# Fitting a minibinder to LeuO

How can a small protein cover a surface where oily helices, loops and charged side chains lie side by side? It has to match the shape while compensating every polar group that it takes away from water. That is the problem posed by this site on LeuO, an HTH-type transcriptional regulator from Enterobacteriaceae, for a helical binder of 90 residues.

Target sequence: MAKLYELKKFDLNLLVVFECIYQHLSISQAARTLFITPSAVSQSLQRLRNQLNDPLFIRSGKGMSPTTLAVNLHRHLEKKPQPAGADD

Starting binder: SSPPEDRLLALIRLGIFILAGMYAKADTAEERRELAEVAHESLVASGFELADQMVVRAGDESLRPELRRAVERELALGPDEVLDEYRRQN

Computed backbone of the complex, before any changes:
């Protein structure tokens, strides 16, 4: 029930924020890159955490480390996209 | 395809991948249908929004038709068909 409600708010901007956090391992740096506040970045991350039931990034000495799920999600973004109708 | 189109497609495909995982975990056909319907609407809306933002960020209006067509192409199928197509590929 709560899971379905959270899905009504899913959007691709959450994934943009996720990837930016992944690249910088820093909320503040991701915020600068995206031209939004650090609070907005944190809110987007929290929403994605709730939707995936995974922290995605955890505290690590100097900053953040991705979880196994976050690594897997990032690997999907590294793959060359294969359009449904063939690109070209 | 252009680098902006490649990035947009990758984000859309990741969104579909996440939703397919949730779809596979749904307990009932009703839950799966609701998930597909809600997720598709959200992906379409945010796909167009993201495409427009990428055009503005690049400062290149010639990208707009390309990126908007990519959203349409990837999400033109209905919600059930998008998830079924993903499952057939994976």
């Amino acid at each position: 029930m709560a899971k379905l409600y959270e899905l009504k708010k899913f959007d691709l901007n959450l994934l943009v924020v996720f990837e930016c956090i992944y690249q910088h391992l820093s909320i503040s740096q991701a915020a600068r890159t995206l031209f939004i506040t650090p609070s907005a970045v944190s809110q987007s991350l929290q929403r994605l955490r709730n939707q995936l039931n995974d922290p995605l990034f955890i505290r690590s000495g100097k900053g953040m480390s991705p979880t196994t799920l976050a690594v897997n999600l990032h690997r999907h973004l590294e793959k060359k996209p294969q359009p449904a109708g063939a690109d070209d | 395809s252009s680098p902006p189109e490649d990035r947009l497609l990758a984000l859309i495909r990741l969104g579909i991948f996440i939703l397919a995982g949730m779809y596979a975990k749904a307990d009932t056909a009703e839950e799966r249908r609701e998930l597909a319907e809600v997720a598709h609407e959200s992906l379409v809306a945010s796909g167009f929004e993201l495409a427009d933002q990428m055009v503005v960020r690049a400062g290149d209006e010639s990208l707009r038709p390309e990126l908007r067509r990519a959203v349409e192409r990837e999400l033109a199928l209905g919600p059930d068909e998008v998830l079924d197509e993903y499952r057939r590929q994976n």

All structures and mutation effects here come from computational prediction, not measurement. Each candidate mutates the binder and is compared with the parent sequence, meaning the best design up to that point.

## 1. Leu9Phe

Should Leu9Phe be a priority when choosing binders to make? No, predicted binding falls sharply.

Binder Leu9, in helix 1, rests against target Pro81. With phenylalanine there, the binder has no reliable placement on the target. Both side chains are hydrophobic, so the likely difficulty is the size or shape of the ring.

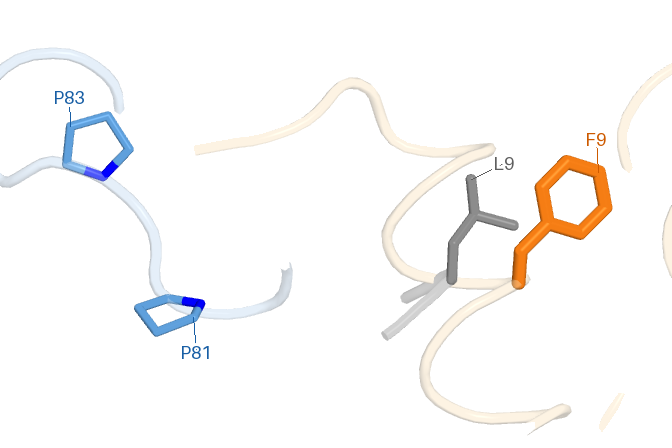
Leu9Phe near target Pro81 and Pro83, with the old side chain in gray, the new one in orange and target residues in blue. In every panel, a dashed line is a polar contact in that particular model; the discussion ignores those that don't recur across predictions.

## 2. Arg13Leu/Glu74Leu

Does the Arg13Leu/Glu74Leu candidate lose affinity? Yes, a large loss is predicted.

Binder Arg13 in helix 1 and Glu74 in helix 3 hydrogen-bond to the target backbone at Gln82 and Ala84, respectively. Leucine side chains cannot form hydrogen bonds, which may be why no convincing complex emerges. Either mutation could be responsible.

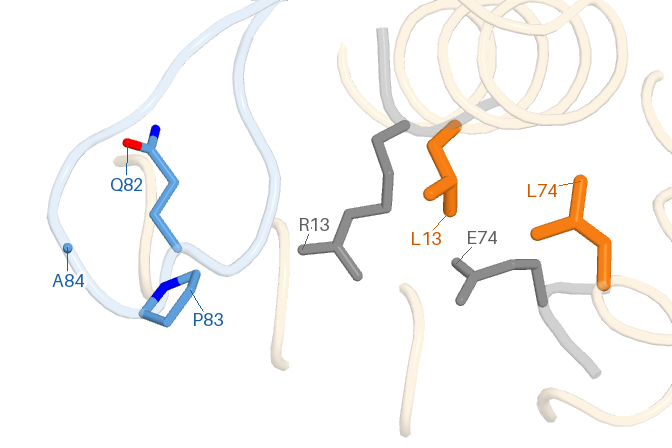
Arg13Leu/Glu74Leu beside target Gln82, Pro83 and Ala84.

## 3. Leu9Met/Ser46Asn

How would Leu9Met/Ser46Asn change engagement with the target? It greatly weakens modelled engagement.

Binder Met9 keeps leucine's contact with target Pro81. In helix 2, binder Asn46, like serine, lies against target Asp11 and Leu12 and bonds to the Leu12 backbone, and it adds a hydrogen bond to the backbone of target Phe10. Binder Glu31 also gains a salt bridge to target Lys3. These contacts do not explain the loss.

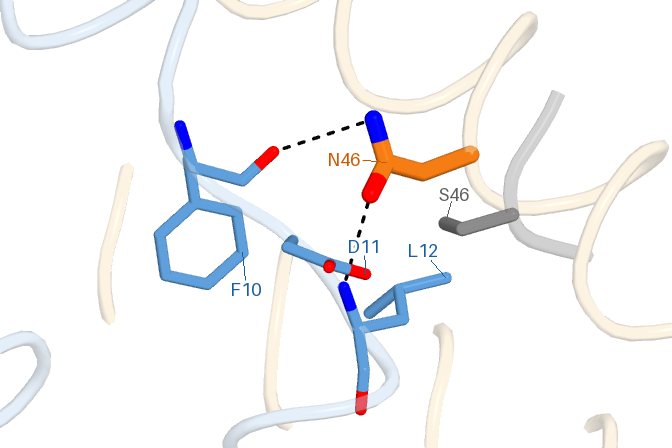
Ser46Asn with target Phe10, Asp11 and Leu12.

## 4. Arg7Pro

Does Arg7Pro deserve priority? No, binding is expected to drop steeply.

Binder Arg7 only grazes target Glu19, and proline makes no lasting contact. Proline lacks the amide hydrogen used in helical hydrogen bonding, so it may distort helix 1. An indirect effect would fit the distant loss of binder Ser42's hydrogen bond to the backbone of target Phe10.

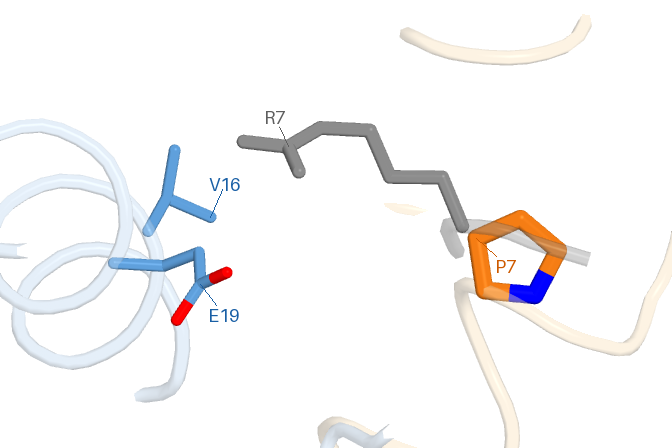
Arg7Pro near target Val16 and Glu19.

## 5. Gly15Tyr/Phe17Asn

Is affinity lost with Gly15Tyr/Phe17Asn? Yes, computed affinity is far lower.

In helix 1, binder Gly15 lightly touches target Phe10, Leu12 and Leu15, while binder Phe17 leans on target His76. The candidate cannot be placed with confidence. Tyrosine may crowd a close approach, and asparagine offers less packing surface, but the two effects are not separated.

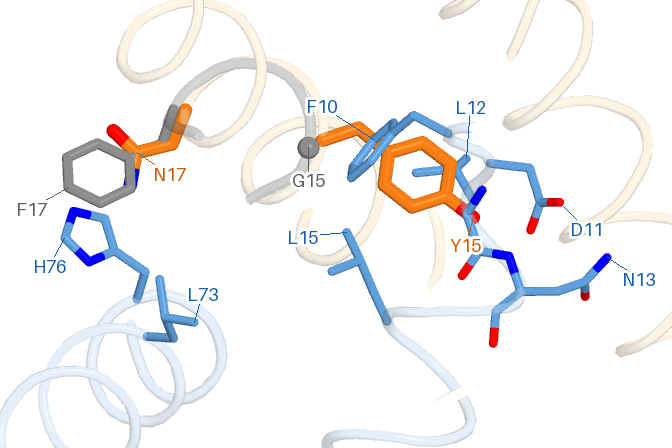
Gly15Tyr/Phe17Asn laid onto the parent's pose, with target Phe10, Leu12, Leu15 and His76.

## 6. Asp6Glu/Gly15Lys

What would Asp6Glu/Gly15Lys do to engagement? It is predicted to weaken it severely.

In the parent sequence, Asp6 of helix 1 contacts target Pro81; after mutation, the whole bound arrangement is uncertain. Glutamate keeps the charge and adds one carbon, whereas lysine brings bulk and charge toward the hydrophobic target residues around binder Gly15. Chemistry makes lysine the likelier cause, though it is not tested alone.

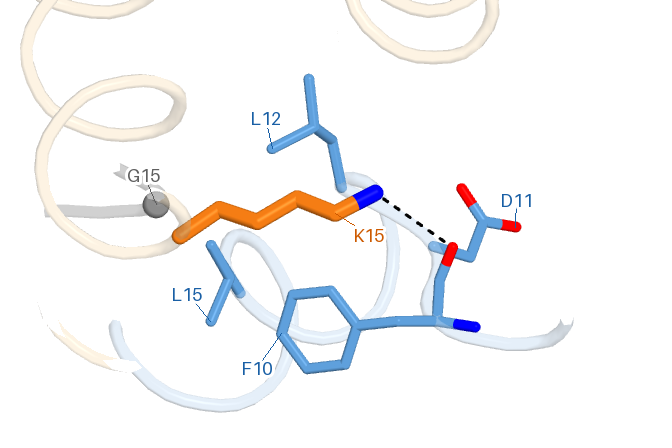
Gly15Lys among target Phe10, Asp11, Leu12 and Leu15.

## 7. Leu14Lys/Glu74Ser

Should Leu14Lys/Glu74Ser be high on the list to make? No, predicted binding is much poorer.

Binder Leu14, in helix 1, nestles among target Leu15, Leu73, His76 and Leu77. Burying a lysine there would probably be costly, and serine may not preserve binder Glu74's bond to target Ala84. With both mutations, no dependable binding mode appears.

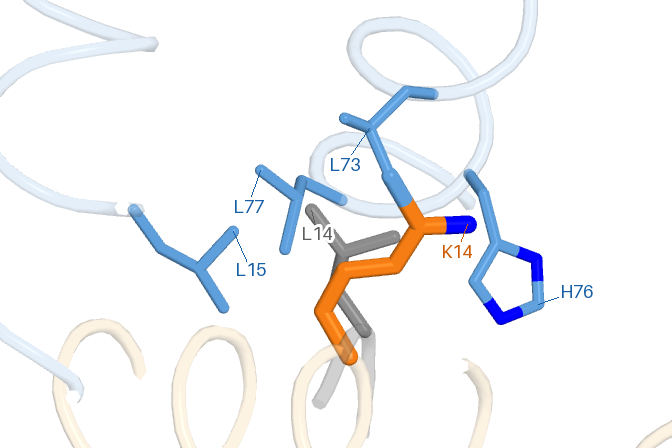
Leu14Lys with target Leu15, Leu73, His76 and Leu77.

## 8. Ile18Phe/Leu19Met

Does Ile18Phe/Leu19Met give up affinity? Yes, the expected loss is large.

Binder Ile18 and Leu19, in helix 1, both meet target Phe10, and the isoleucine also reaches target Leu73. Their replacements remain hydrophobic, yet the binder's position becomes unresolved. This suggests that shape matters here as well as oiliness, at one position or both.

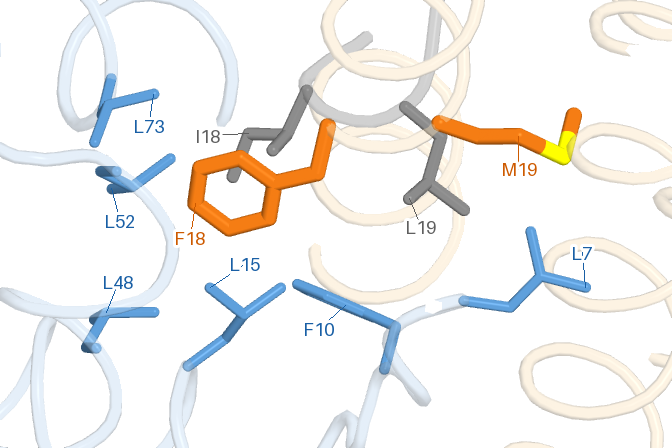
Ile18Phe/Leu19Met near target Leu7, Phe10, Leu15, Leu52 and Leu73.

## 9. Leu11Arg/Glu74Trp

How would Leu11Arg/Glu74Trp affect engagement? Modelled engagement becomes far weaker.

Binder Leu11, in helix 1, sits against target Leu15 and Leu77. Arginine puts a charge on that nonpolar patch, while tryptophan replaces the glutamate bonded to target Ala84. Either could account for the lack of a credible complex.

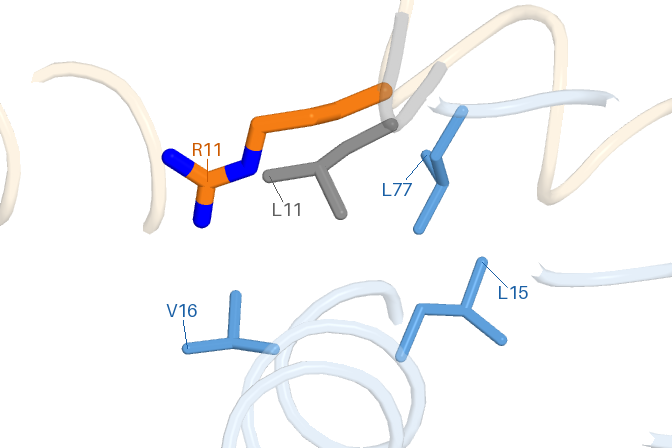
Leu11Arg laid onto the parent's pose, beside target Leu15, Val16 and Leu77.

## 10. Leu9Val/Phe17Leu

Is Leu9Val/Phe17Leu worth prioritizing? Yes, predicted binding rises, and this candidate becomes the parent sequence.

Binder Val9 still contacts target Pro81, and binder Leu17 takes over phenylalanine's contact with target His76. Elsewhere, binder Glu34 now meets target Leu4. Smaller hydrophobic side chains may let helix 1 settle more comfortably, although neither mutation can be credited alone.

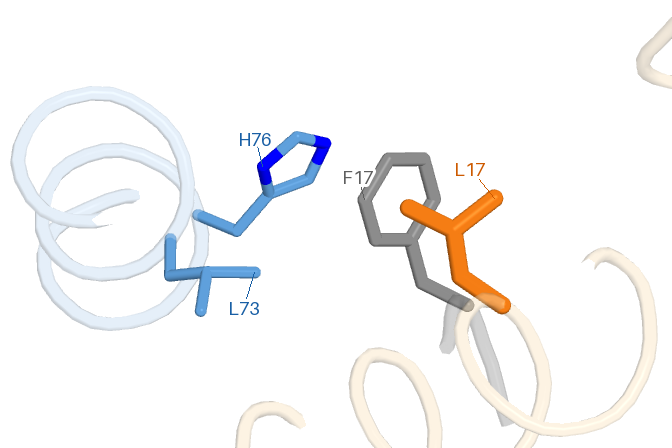
Phe17Leu beside target Leu73 and His76.

## 11. Ser46His

Does the Ser46His candidate lose affinity? Yes, computed affinity declines.

Binder His46 still lies against target Asp11 and Leu12, but the backbone hydrogen bond moves from target Leu12 to Phe10. Binder Leu19 gains contact with target Phe10 as binder Leu43 loses it, and binder Glu34 leaves target Leu4. The ring probably fits this stretch of backbone less well than the small hydroxyl does.

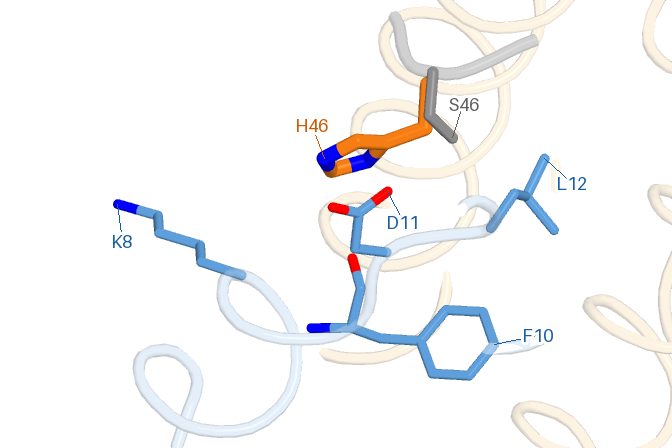
Ser46His with target Lys8, Phe10, Asp11 and Leu12.

## 12. Arg13Asp/Ala45Arg

How would Arg13Asp/Ala45Arg alter engagement? It strengthens predicted engagement, and both mutations join the parent sequence.

Binder Asp13 gives up arginine's hydrogen bond to target Gln82 and merely brushes target Pro81, so that bond appears dispensable. In helix 2, where alanine had no steady partner, binder Arg45 bonds to the backbone of target Lys8. Binder Leu19 also gains packing with target Leu7 and Phe10, and binder Leu35 with target Lys3. The pair may shift the grip toward the target's N-terminal region.

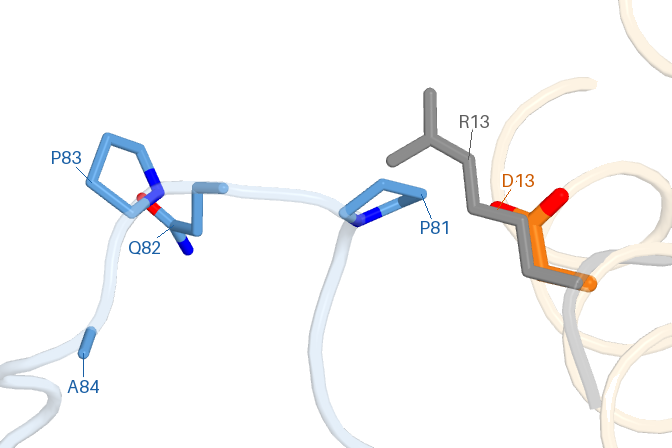
Arg13Asp near target Pro81, Gln82, Pro83 and Ala84.

## 13. Ser46Met/Gln53Leu

Should Ser46Met/Gln53Leu be given priority? No, modelled binding falls a long way.

Both positions lie in helix 2, where binder Ser46 bonds to the backbone of target Leu12 and binder Gln53 only skims target Asn13. The candidate finds no well-defined seat. Exchanging serine's hydroxyl for a long nonpolar chain is a plausible cause, though Gln53Leu may contribute.

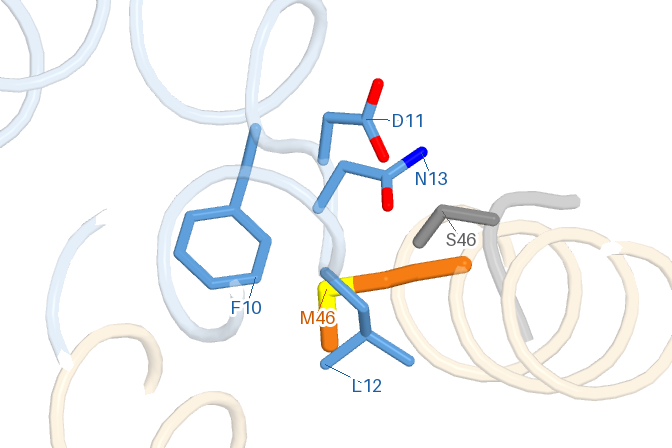
Ser46Met laid onto the parent's pose, with target Phe10, Asp11, Leu12 and Asn13.

## 14. Arg45Asp

Does Arg45Asp cost affinity? Yes, predicted affinity is lower.

Binder Asp45 loses the hydrogen bond to target Lys8 and finds no regular partner. Binder Leu19, Leu35 and Val38 lose packing with target Leu7, Lys3 and Leu4, respectively, and new contacts with target Phe10 do not compensate. Arginine's reach and hydrogen-bond donors probably suit this position better than a short carboxylate.

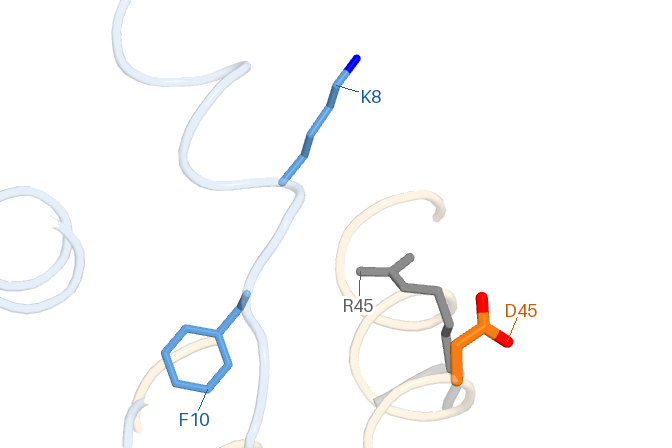
Arg45Asp beside target Lys8 and Phe10.

## 15. Tyr23Ile

What does Tyr23Ile do to engagement? Computed engagement strengthens, and the mutation is carried forward.

Binder Tyr23, in helix 1, has no consistent target contact, whereas isoleucine packs against target Leu7. Binder Met22 gains contact with target Glu6, and binder Glu31 forms a salt bridge with target Lys3, although binder Leu19 and Leu43 release target Leu7 and Phe10, respectively. A compact aliphatic group seems to match the target's leucine better than a phenol ring does.

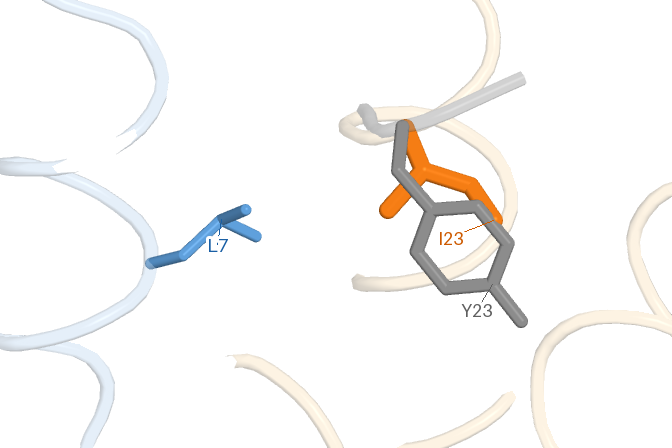
Tyr23Ile next to target Leu7.

## 16. Leu14Gly/Leu19Lys

Is Leu14Gly/Leu19Lys one to prioritize? No, binding is expected to fall heavily.

Binder Gly14 retains only faint contact with target Leu15, His76 and Leu77. Binder Lys19 keeps the contact with target Phe10 and adds a hydrogen bond to the backbone of target Leu7, but binder Leu11 and Ile23 lose their packing with target Leu77 and Leu7. Emptying a hydrophobic pocket and placing a charge by nonpolar residues may both contribute.

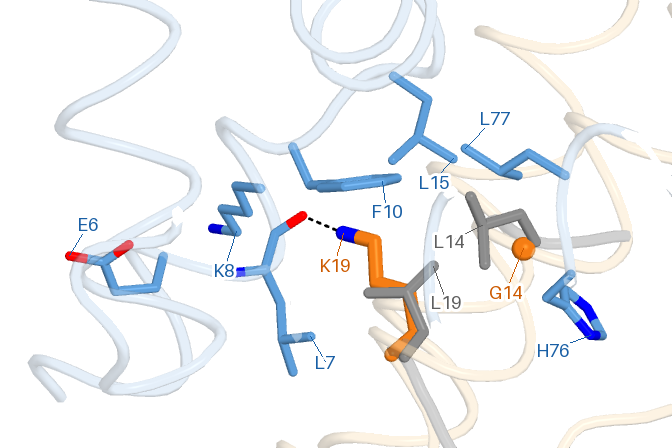
Leu14Gly/Leu19Lys with target Leu7, Phe10, Leu15, His76 and Leu77.

## 17. Arg7Pro/Ile12Tyr

Does Arg7Pro/Ile12Tyr lose affinity? Yes, the predicted loss is large.

In helix 1, binder Pro7 drops arginine's glancing contacts with target Val16 and Glu19, while binder Tyr12, like isoleucine, scarcely reaches target Leu12. Binder Val38 also leaves target Lys8. These modest changes explain little, but Arg7Pro was damaging alone in candidate 4, again suggesting a disturbed helix.

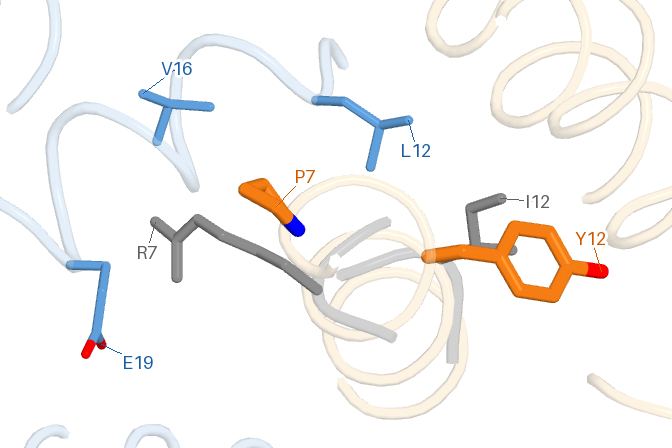
Arg7Pro/Ile12Tyr near target Leu12, Val16 and Glu19.

## What this target wants from a binder

The best design is candidate 15, which carries Leu9Val/Arg13Asp/Phe17Leu/Tyr23Ile/Ala45Arg and is predicted to bind far better than the start, with a confidently modelled interface.

Final binder: SSPPEDRLVALIDLGILILAGMIAKADTAEERRELAEVAHESLVRSGFELADQMVVRAGDESLRPELRRAVERELALGPDEVLDEYRRQN

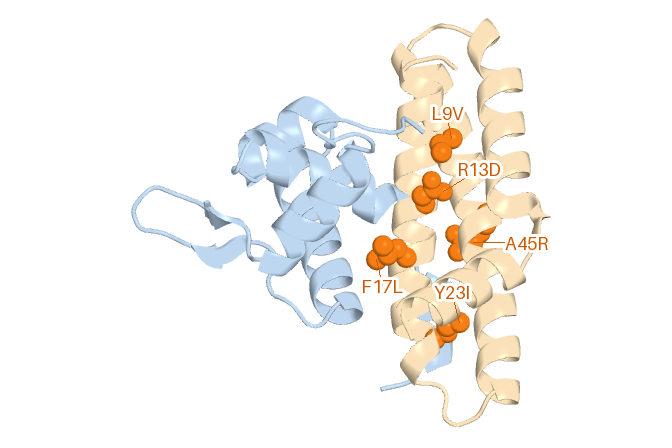
The final complex, with the target in pale blue, the binder in pale orange and side chains that differ from the start as orange spheres.

The predictions favor an aliphatic face on binder helix 1. Its Leu11, Leu14, Leu17, Ile18 and Leu19 together cover target Phe10, Leu15, Leu73, His76 and Leu77, while binder Met22 and Ile23 extend the packing to target Leu7. Along helix 2, they favor hydrogen bonds to the target backbone, from a long Arg45 to target Lys8 and from a small Ser46 to target Leu12. Binder Leu35 and Val38 add packing on the target's N-terminal helix, and binder Asp27 and Glu31 pair with target Lys3.

The predictions argue most directly against Pro7, Phe9, Asp45 and His46 in the binder, each tested alone. Paired mutations also caution, less specifically, against positive charge at binder positions 11, 14 and 19, removal of the side chain at 14, and added bulk at 15 or 18. Overall, they favor snug nonpolar packing on an intact helix, with hydrogen-bond donors of the appropriate length alongside it.